Tuning a minibinder against a DUF4258 protein

The target is a DUF4258 domain-containing protein from Chloroflexota, possibly a single domain of it. Its site combines strands bearing nonpolar side chains with an arginine-rich helix and nearby loops.

Target sequence: MSANLVITDHARQRMARRNVSKQQLSFILEHGEETHCAGARLVHLRRKDIPEPLRRVDKFARLEGVTVVLSSDSPTVMTVWRNRRHGLRRIRDKPRYSC

Starting binder, 69 residues: MLSEEDLEKILEILLPVIVNPKYDQKEIKKLYKKLEGKMTKKERKAFEKFASGPPEAAYDVIDVFFDEQ

This is the structural model for those sequences.
Amino acid sequence: MSANLVITDHARQRMARRNVSKQQLSFILEHGEETHCAGARLVHLRRKDIPEPLRRVDKFARLEGVTVVLSSDSPTVMTVWRNRRHGLRRIRDKPRYSC
Amino acid sequence: MLSEEDLEKILEILLPVIVNPKYDQKEIKKLYKKLEGKMTKKERKAFEKFASGPPEAAYDVIDVFFDEQ
């Protein structure tokens, strides 16, 4: 699954600051919706992307809104952030806002 | 206030600096001139730093425009 995933030093620092573990990162990459923007792959985890049994489990519920940025050319995680309320959320629900 | 479309344009100009290091200062300044009137003081400060360099300021733009808190 993530055996060939590379996480940059910057991405690791952001994960630590945002309290996102490697397990949680893998979860986001597995369940999140991928879009492409300006040569990057963006994986965004919406509430509906979280399996129903896990939506009420704090460990997974708090991941709603996290976006992971990967290179298009390799399995390299460049950075992560948690979208501000209503930032790119509507873009995921209405794909016509792709970059 | 910045629209979703405005944020999308900011993301479009931001991501190449991060993933395919291509820092086009002229285009960044052009976008800033177009959008600065819709930005808060904090947003303008972060974007001006990004527009002046260094390219690593792209991460501060993420912190201010996209990242929660």

All structures and outcomes here come from computer models of the interface, not from measurement. Each variant alters the binder and is compared with the incumbent, the best design so far.

1. Q: What happens with p.Leu15Phe + p.Ile62Tyr? A: The variant scores far below the incumbent. Leu15, in the binder's first helix, lies against the target's Cys37, Ala40, Leu42 and Val69; Ile62, in its fourth, meets target Arg14 and Trp81. The variant cannot be placed reliably, perhaps because rings are too bulky here.

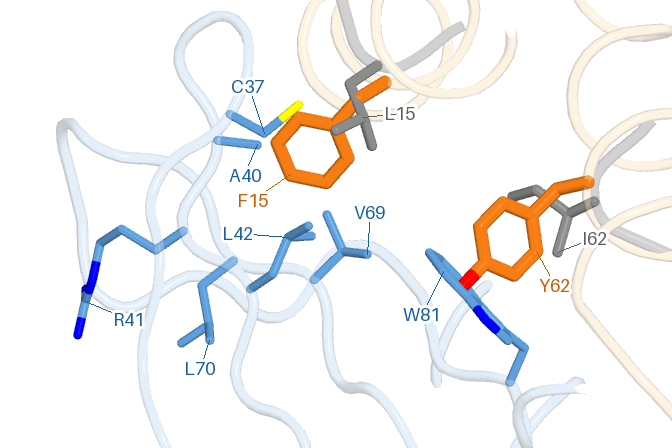
p.Leu15Phe + p.Ile62Tyr laid onto the incumbent's pose near target Leu42, Val69 and Trp81, with old side chains gray, new ones orange and target residues blue. Each close-up shows one of several predicted models, with close polar atoms joined by dashes; some don't hold up in repeat predictions, and the text doesn't count them.

2. Q: How does p.Pro16Tyr + p.Phe66Val fare? A: It is predicted to bind worse. Tyr16 only grazes target Ala38, where proline rested. Val66 keeps the contact with target Trp81 and the backbone hydrogen bond to Arg84, though its smaller side chain may cover less surface. Either change could be responsible.

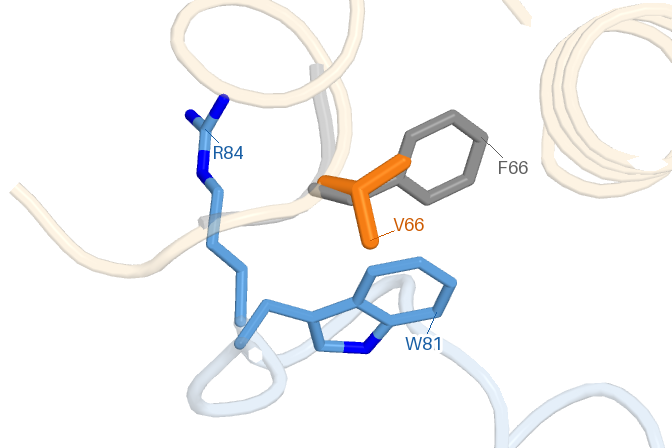
p.Phe66Val beside target Trp81 and Arg84.

3. Q: What about p.Ile62Tyr + p.Asp63Trp? A: Predicted binding is far worse, and no dependable pose emerges. Tryptophan cannot reproduce Asp63's salt bridge with target Arg14. Tyr62 has now featured in two heavy losses, though never alone.

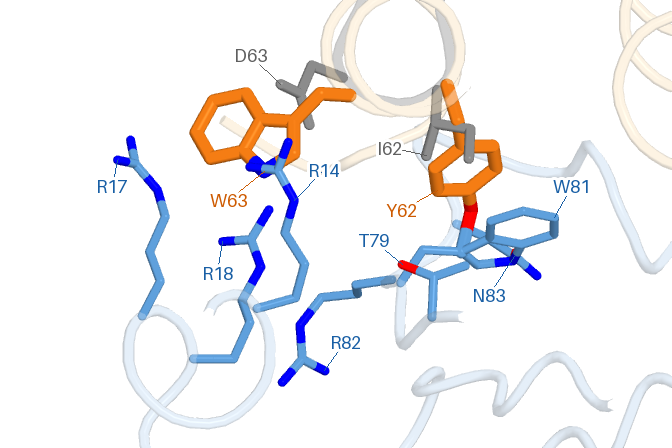
p.Ile62Tyr + p.Asp63Trp near target Arg14, Arg18 and Trp81.

4. Q: Where does p.Glu8Arg + p.Glu12Leu land? A: Far below the incumbent in score. These first-helix glutamates touch target Ile91 and Cys99, respectively. The variant's placement is uncertain; bringing arginine toward an arginine-rich surface is one possible problem.

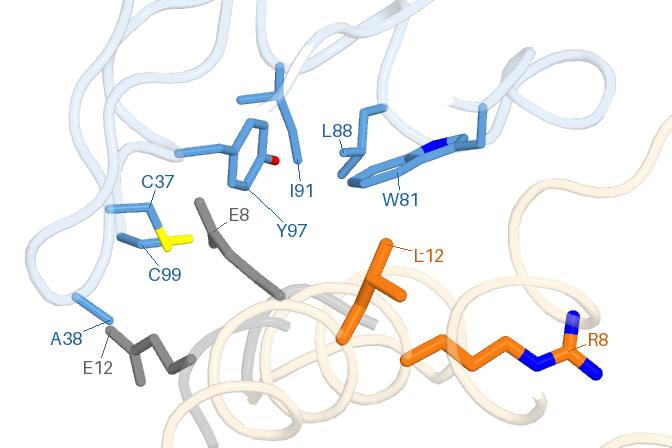
p.Glu8Arg + p.Glu12Leu laid onto the incumbent's pose near target Ile91 and Cys99.

5. Q: What follows from p.Glu4Asp + p.Leu15Tyr? A: This pair is predicted to bind far worse. The shorter Asp4 loses the salt bridge to target Arg90, which binder Glu8 picks up. Tyr15 keeps leucine's partners and adds target Trp81, but binder Val19 leaves target Met78. The ring may be nudging the helix out of place.

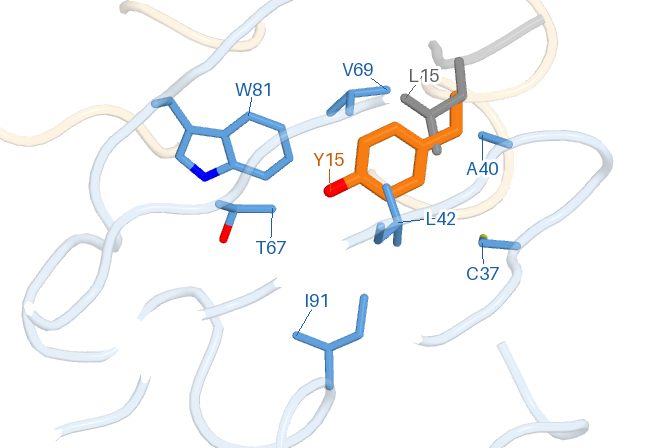
p.Leu15Tyr among target Cys37, Leu42, Val69 and Trp81.

6. Q: And p.Asp63Gln + p.Asp67Gln? A: The score falls far below the incumbent's, with no trustworthy pose. Asp63 pairs with target Arg14, and Asp67, in the binder's tail, with Arg14 and Arg18. Neutralizing both plausibly removes too much attraction to this positive helix.

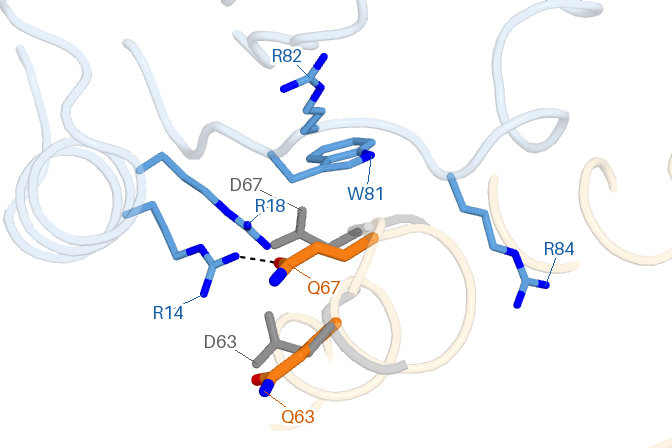
p.Asp63Gln + p.Asp67Gln near target Arg14 and Arg18.

7. Q: How does p.Glu4Lys + p.Ile18Val compare? A: It scores below the incumbent. Lys4 trades the salt bridge with target Arg90 for contact with Ile91, while binder position 18 remains marginal, skimming target Met78. The charge reversal seems the likelier cost.

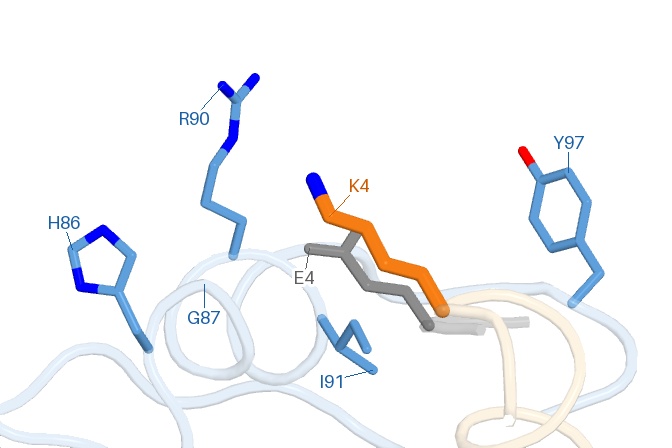
p.Glu4Lys near target Arg90 and Ile91.

8. Q: What does p.Leu15Tyr + p.Pro16Glu do? A: The variant is predicted to bind far worse. Leu15 and Pro16 lie together against the target's Cys37 to Leu42 stretch, and their replacements yield no reliable pose. Crowding by a ring at position 15 is again a suspect.

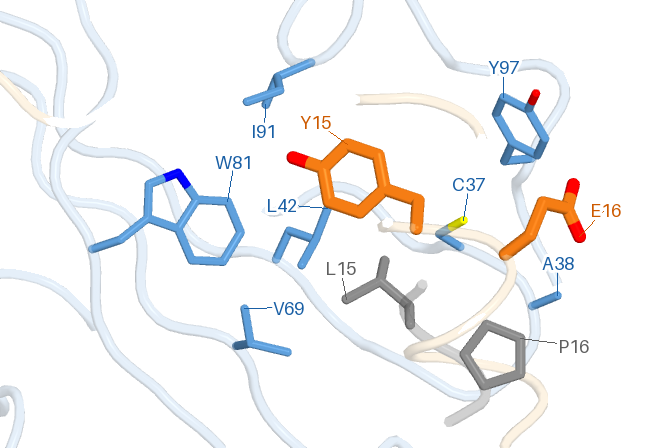
p.Leu15Tyr + p.Pro16Glu near target Cys37, Ala38 and Leu42.

9. Q: What comes of p.Leu15Phe + p.Glu68Asp? A: It scores far below the incumbent. Phe15 reaches target Trp81, but binder Leu11 loses that contact. Asp68 keeps its backbone bond to target Arg82 while giving up the salt bridge. Every aromatic at position 15 has accompanied a large loss, suggesting that leucine fits better.

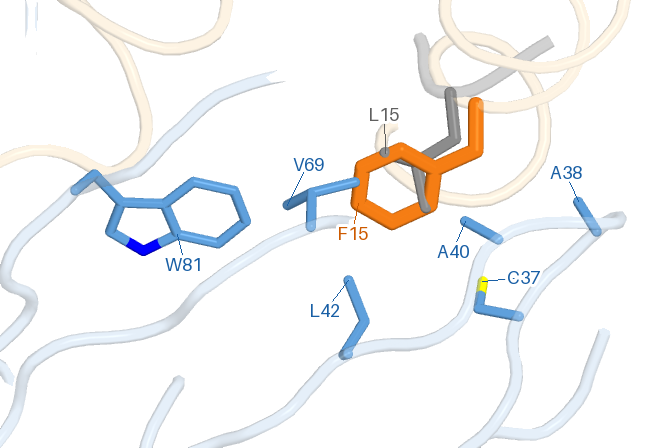
p.Leu15Phe among target Ala40, Leu42, Val69 and Trp81.

10. Q: What is the effect of p.Glu12Lys + p.Asp67Gln? A: The variant is predicted to bind better and becomes the incumbent, carrying both changes forward. Lys12 adds target Cys37 to its Cys99 contact. Gln67 gives up its salt bridges but hydrogen-bonds to and rests on target Arg18, keeping Trp81 and the Arg82 backbone. Binder Asp60 now pairs with target Arg14. Credit cannot be divided, but the tolerance of Gln67 points toward Asp63's loss in variant 6.

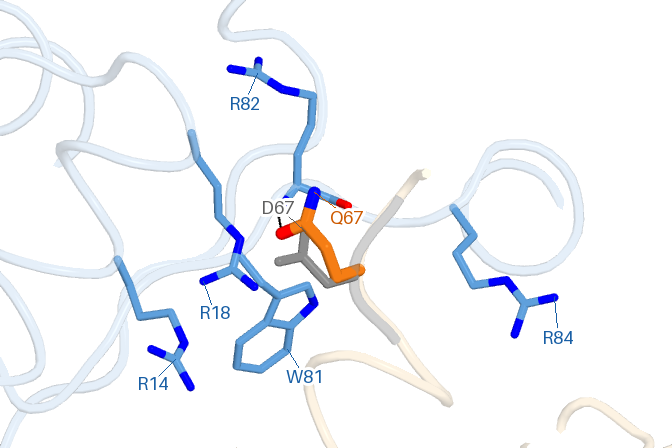
p.Asp67Gln beside target Arg14, Arg18, Trp81 and Arg82.

11. Q: What happens with p.Glu8Leu + p.Pro54Ser? A: It scores above the incumbent and replaces it, so both changes stay. Glu8 by now only brushes target Arg96 and Cys99, and Leu8 is similarly marginal near Leu88 and Cys99. Loop position 54 has no stable contact either way. Binder Lys12 gains target Ala38, but the contacts explain little.

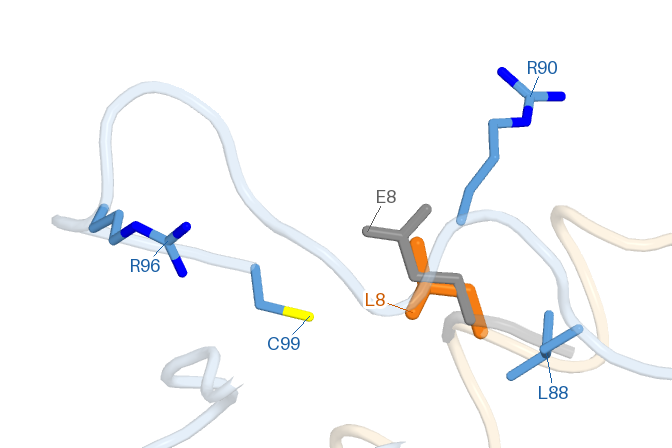
p.Glu8Leu near target Leu88, Arg96 and Cys99.

12. Q: How does p.Pro16Glu + p.Gln67Asp fare? A: Predicted binding is worse. Asp67 forms a salt bridge with target Arg18 but no longer lies against it or Arg82. Glu16 still touches target Ala38, whereas binder Lys12 and Leu15 lose it. The lost packing may outweigh the charge pairing.

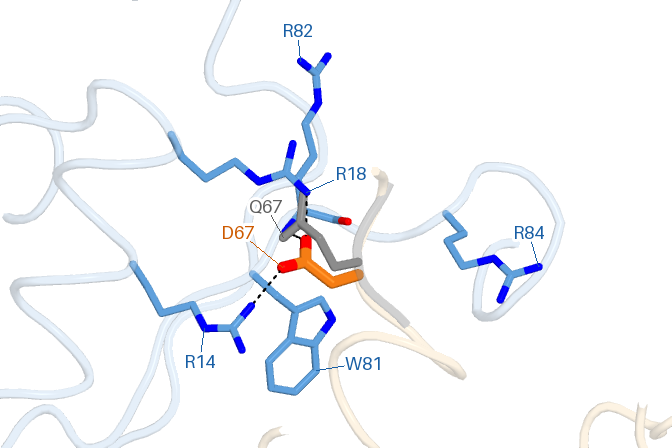
p.Gln67Asp beside target Arg18, Trp81 and Arg82.

13. Q: What about p.Ile18Met + p.Gln67Asp? A: This variant scores below the incumbent. Ile18 now rests on target Met78, which methionine merely skims. Asp67 bridges to target Arg14 and Arg18, but binder Asp63 loses Arg18, so the two acids may be competing.

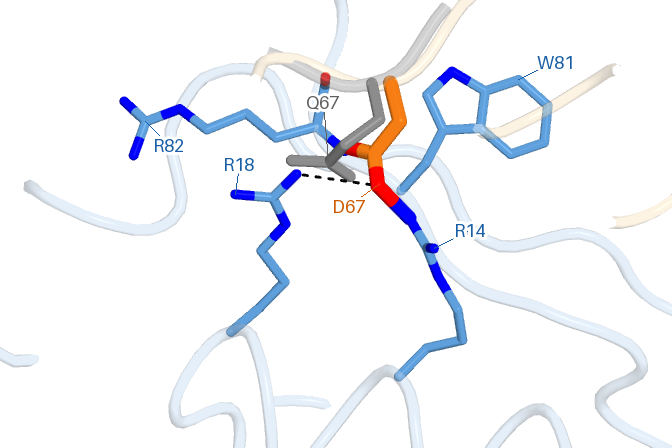
p.Gln67Asp near target Arg14, Arg18 and Arg82.

14. Q: Where does p.Pro16Arg + p.Gln67Asp land? A: It is predicted to bind worse. Arg16 hardly reaches target Ala38. Asp67 again pairs with target Arg14 and Arg18, while binder Glu4 and Asp63 lose their bridges to target Arg90 and Arg17. New salt bridges can come with losses elsewhere.

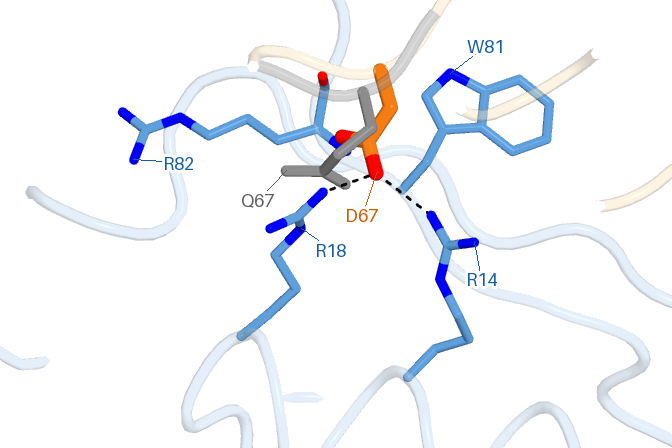
p.Gln67Asp with target Arg14, Arg18 and Trp81.

15. Q: What follows from p.Asp60Arg + p.Phe65Tyr? A: The score is about level, and the incumbent stays. In the fourth helix, Arg60 loses the salt bridge to target Arg14, while Tyr65 turns a glancing contact with Arg84 into a backbone hydrogen bond. The effects may cancel, or binder Asp63 may suffice for Arg14.

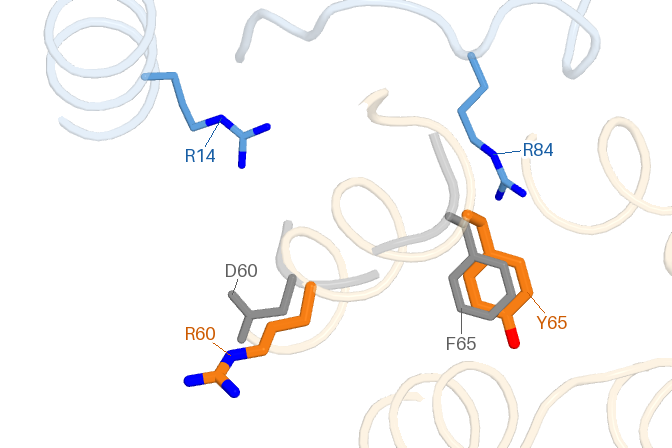
p.Asp60Arg + p.Phe65Tyr near target Arg14 and Arg84.

16. Q: And p.Glu4Asp + p.Gln67Gly? A: Predicted binding is essentially unchanged, and neither change is kept. This time Asp4 holds the salt bridge to target Arg90. Gly67 sheds glutamine's contacts but makes a backbone bond to target Arg84, and binder Glu68 bridges to target Arg82, perhaps compensating. Glutamine thus looks dispensable.

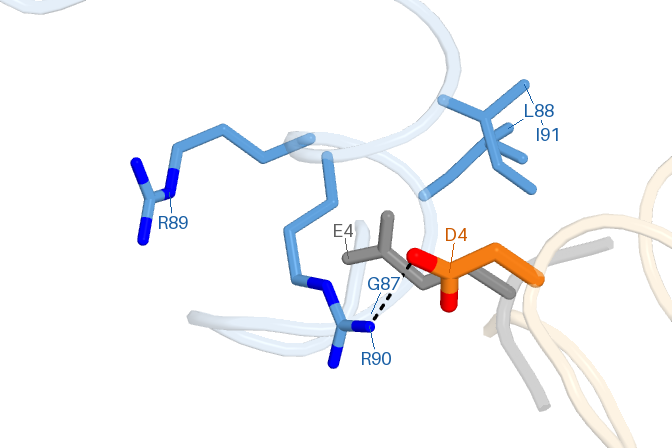
p.Glu4Asp near target Leu88 and Arg90.

17. Q: How does p.Ile18Val + p.Glu43Asp compare? A: It roughly ties the incumbent, which stays. Val18 keeps the contact with target Met78, and shortening position 43, in the third helix, removes only a faint touch on target Arg84. Tolerance of valine here supports suspecting Lys4 in variant 7.

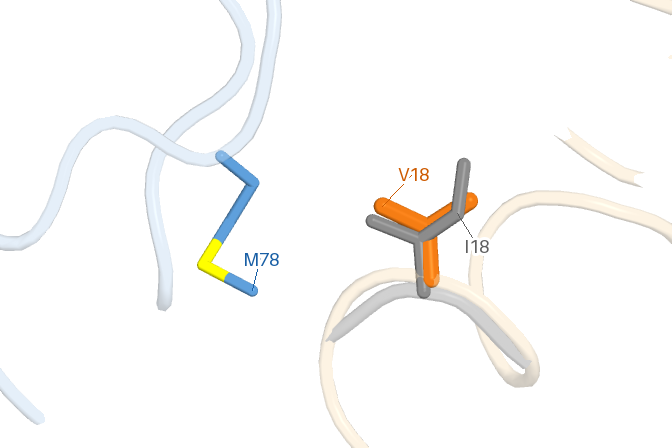
p.Ile18Val beside target Met78.

18. Q: What does p.Gln67Arg + p.Glu68Tyr do? A: The pair scores below the incumbent. Arg67 puts positive charge near target Arg14 and Arg18 and loses glutamine's hydrogen bonds. Tyr68 keeps the backbone bond to target Arg82 and spreads onto Arg84 and Arg85. Repulsion is a plausible cause, though the tail also loses an acid.

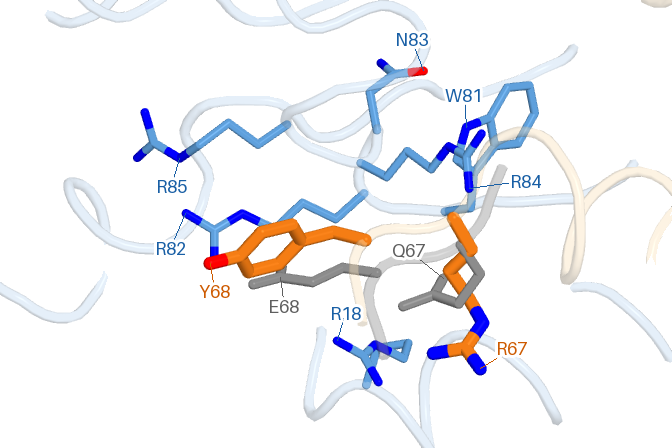
p.Gln67Arg + p.Glu68Tyr near target Arg18, Arg82, Arg84 and Arg85.

19. Q: What comes of p.Lys12Pro + p.Gln67Asp? A: It scores about the same, leaving the incumbent in place. Pro12 keeps target Cys37 and swaps Ala38 and Cys99 for Tyr97. Asp67 bridges to target Arg14 and Arg18. Aspartate therefore need not bring a net loss, and its partner changes may have contributed to the earlier declines.

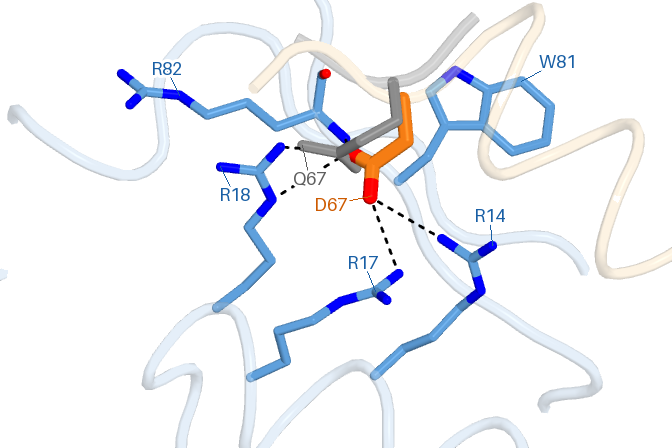
p.Gln67Asp near target Arg14, Arg17 and Arg18.

The best design is variant 11, carrying p.Glu8Leu + p.Glu12Lys + p.Pro54Ser + p.Asp67Gln. It is predicted to bind better than the start, with a confidently modelled interface.

Final sequence: MLSEEDLLKILKILLPVIVNPKYDQKEIKKLYKKLEGKMTKKERKAFEKFASGSPEAAYDVIDVFFQEQ

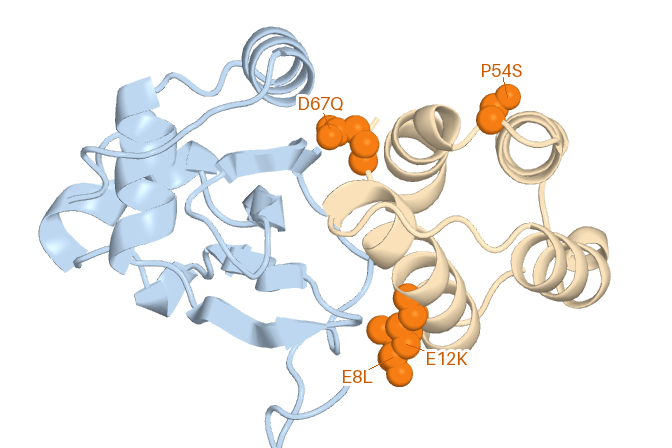
The whole final complex, with the target pale blue, the binder pale orange and side chains that differ from the start as orange spheres.

What does this target want from a binder? Because changes came in pairs, single-position preferences are inferences. The predictions favor an aliphatic first helix against the target's strands: Leu15 on target Cys37, Ala40, Leu42 and Val69, supported by binder Leu11 and Val19, with proline at 16 and isoleucine or valine at 18. They also favor the binder's Ile62 and Phe66 against target Trp81, and backbone hydrogen bonds from binder positions 66 and 68 to target Arg84 and Arg82.

For charge, the predictions favor acids at binder position 63, facing target Arg14, Arg17 and Arg18, and at position 4, facing Arg90. Glutamine suits binder position 67, although glycine and aspartate can be tolerated, and position 12 accepts lysine. They disfavor aromatic rings at binder positions 15 and 62, removal of the acid at 63, and positive side chains at 4, 8 or 67.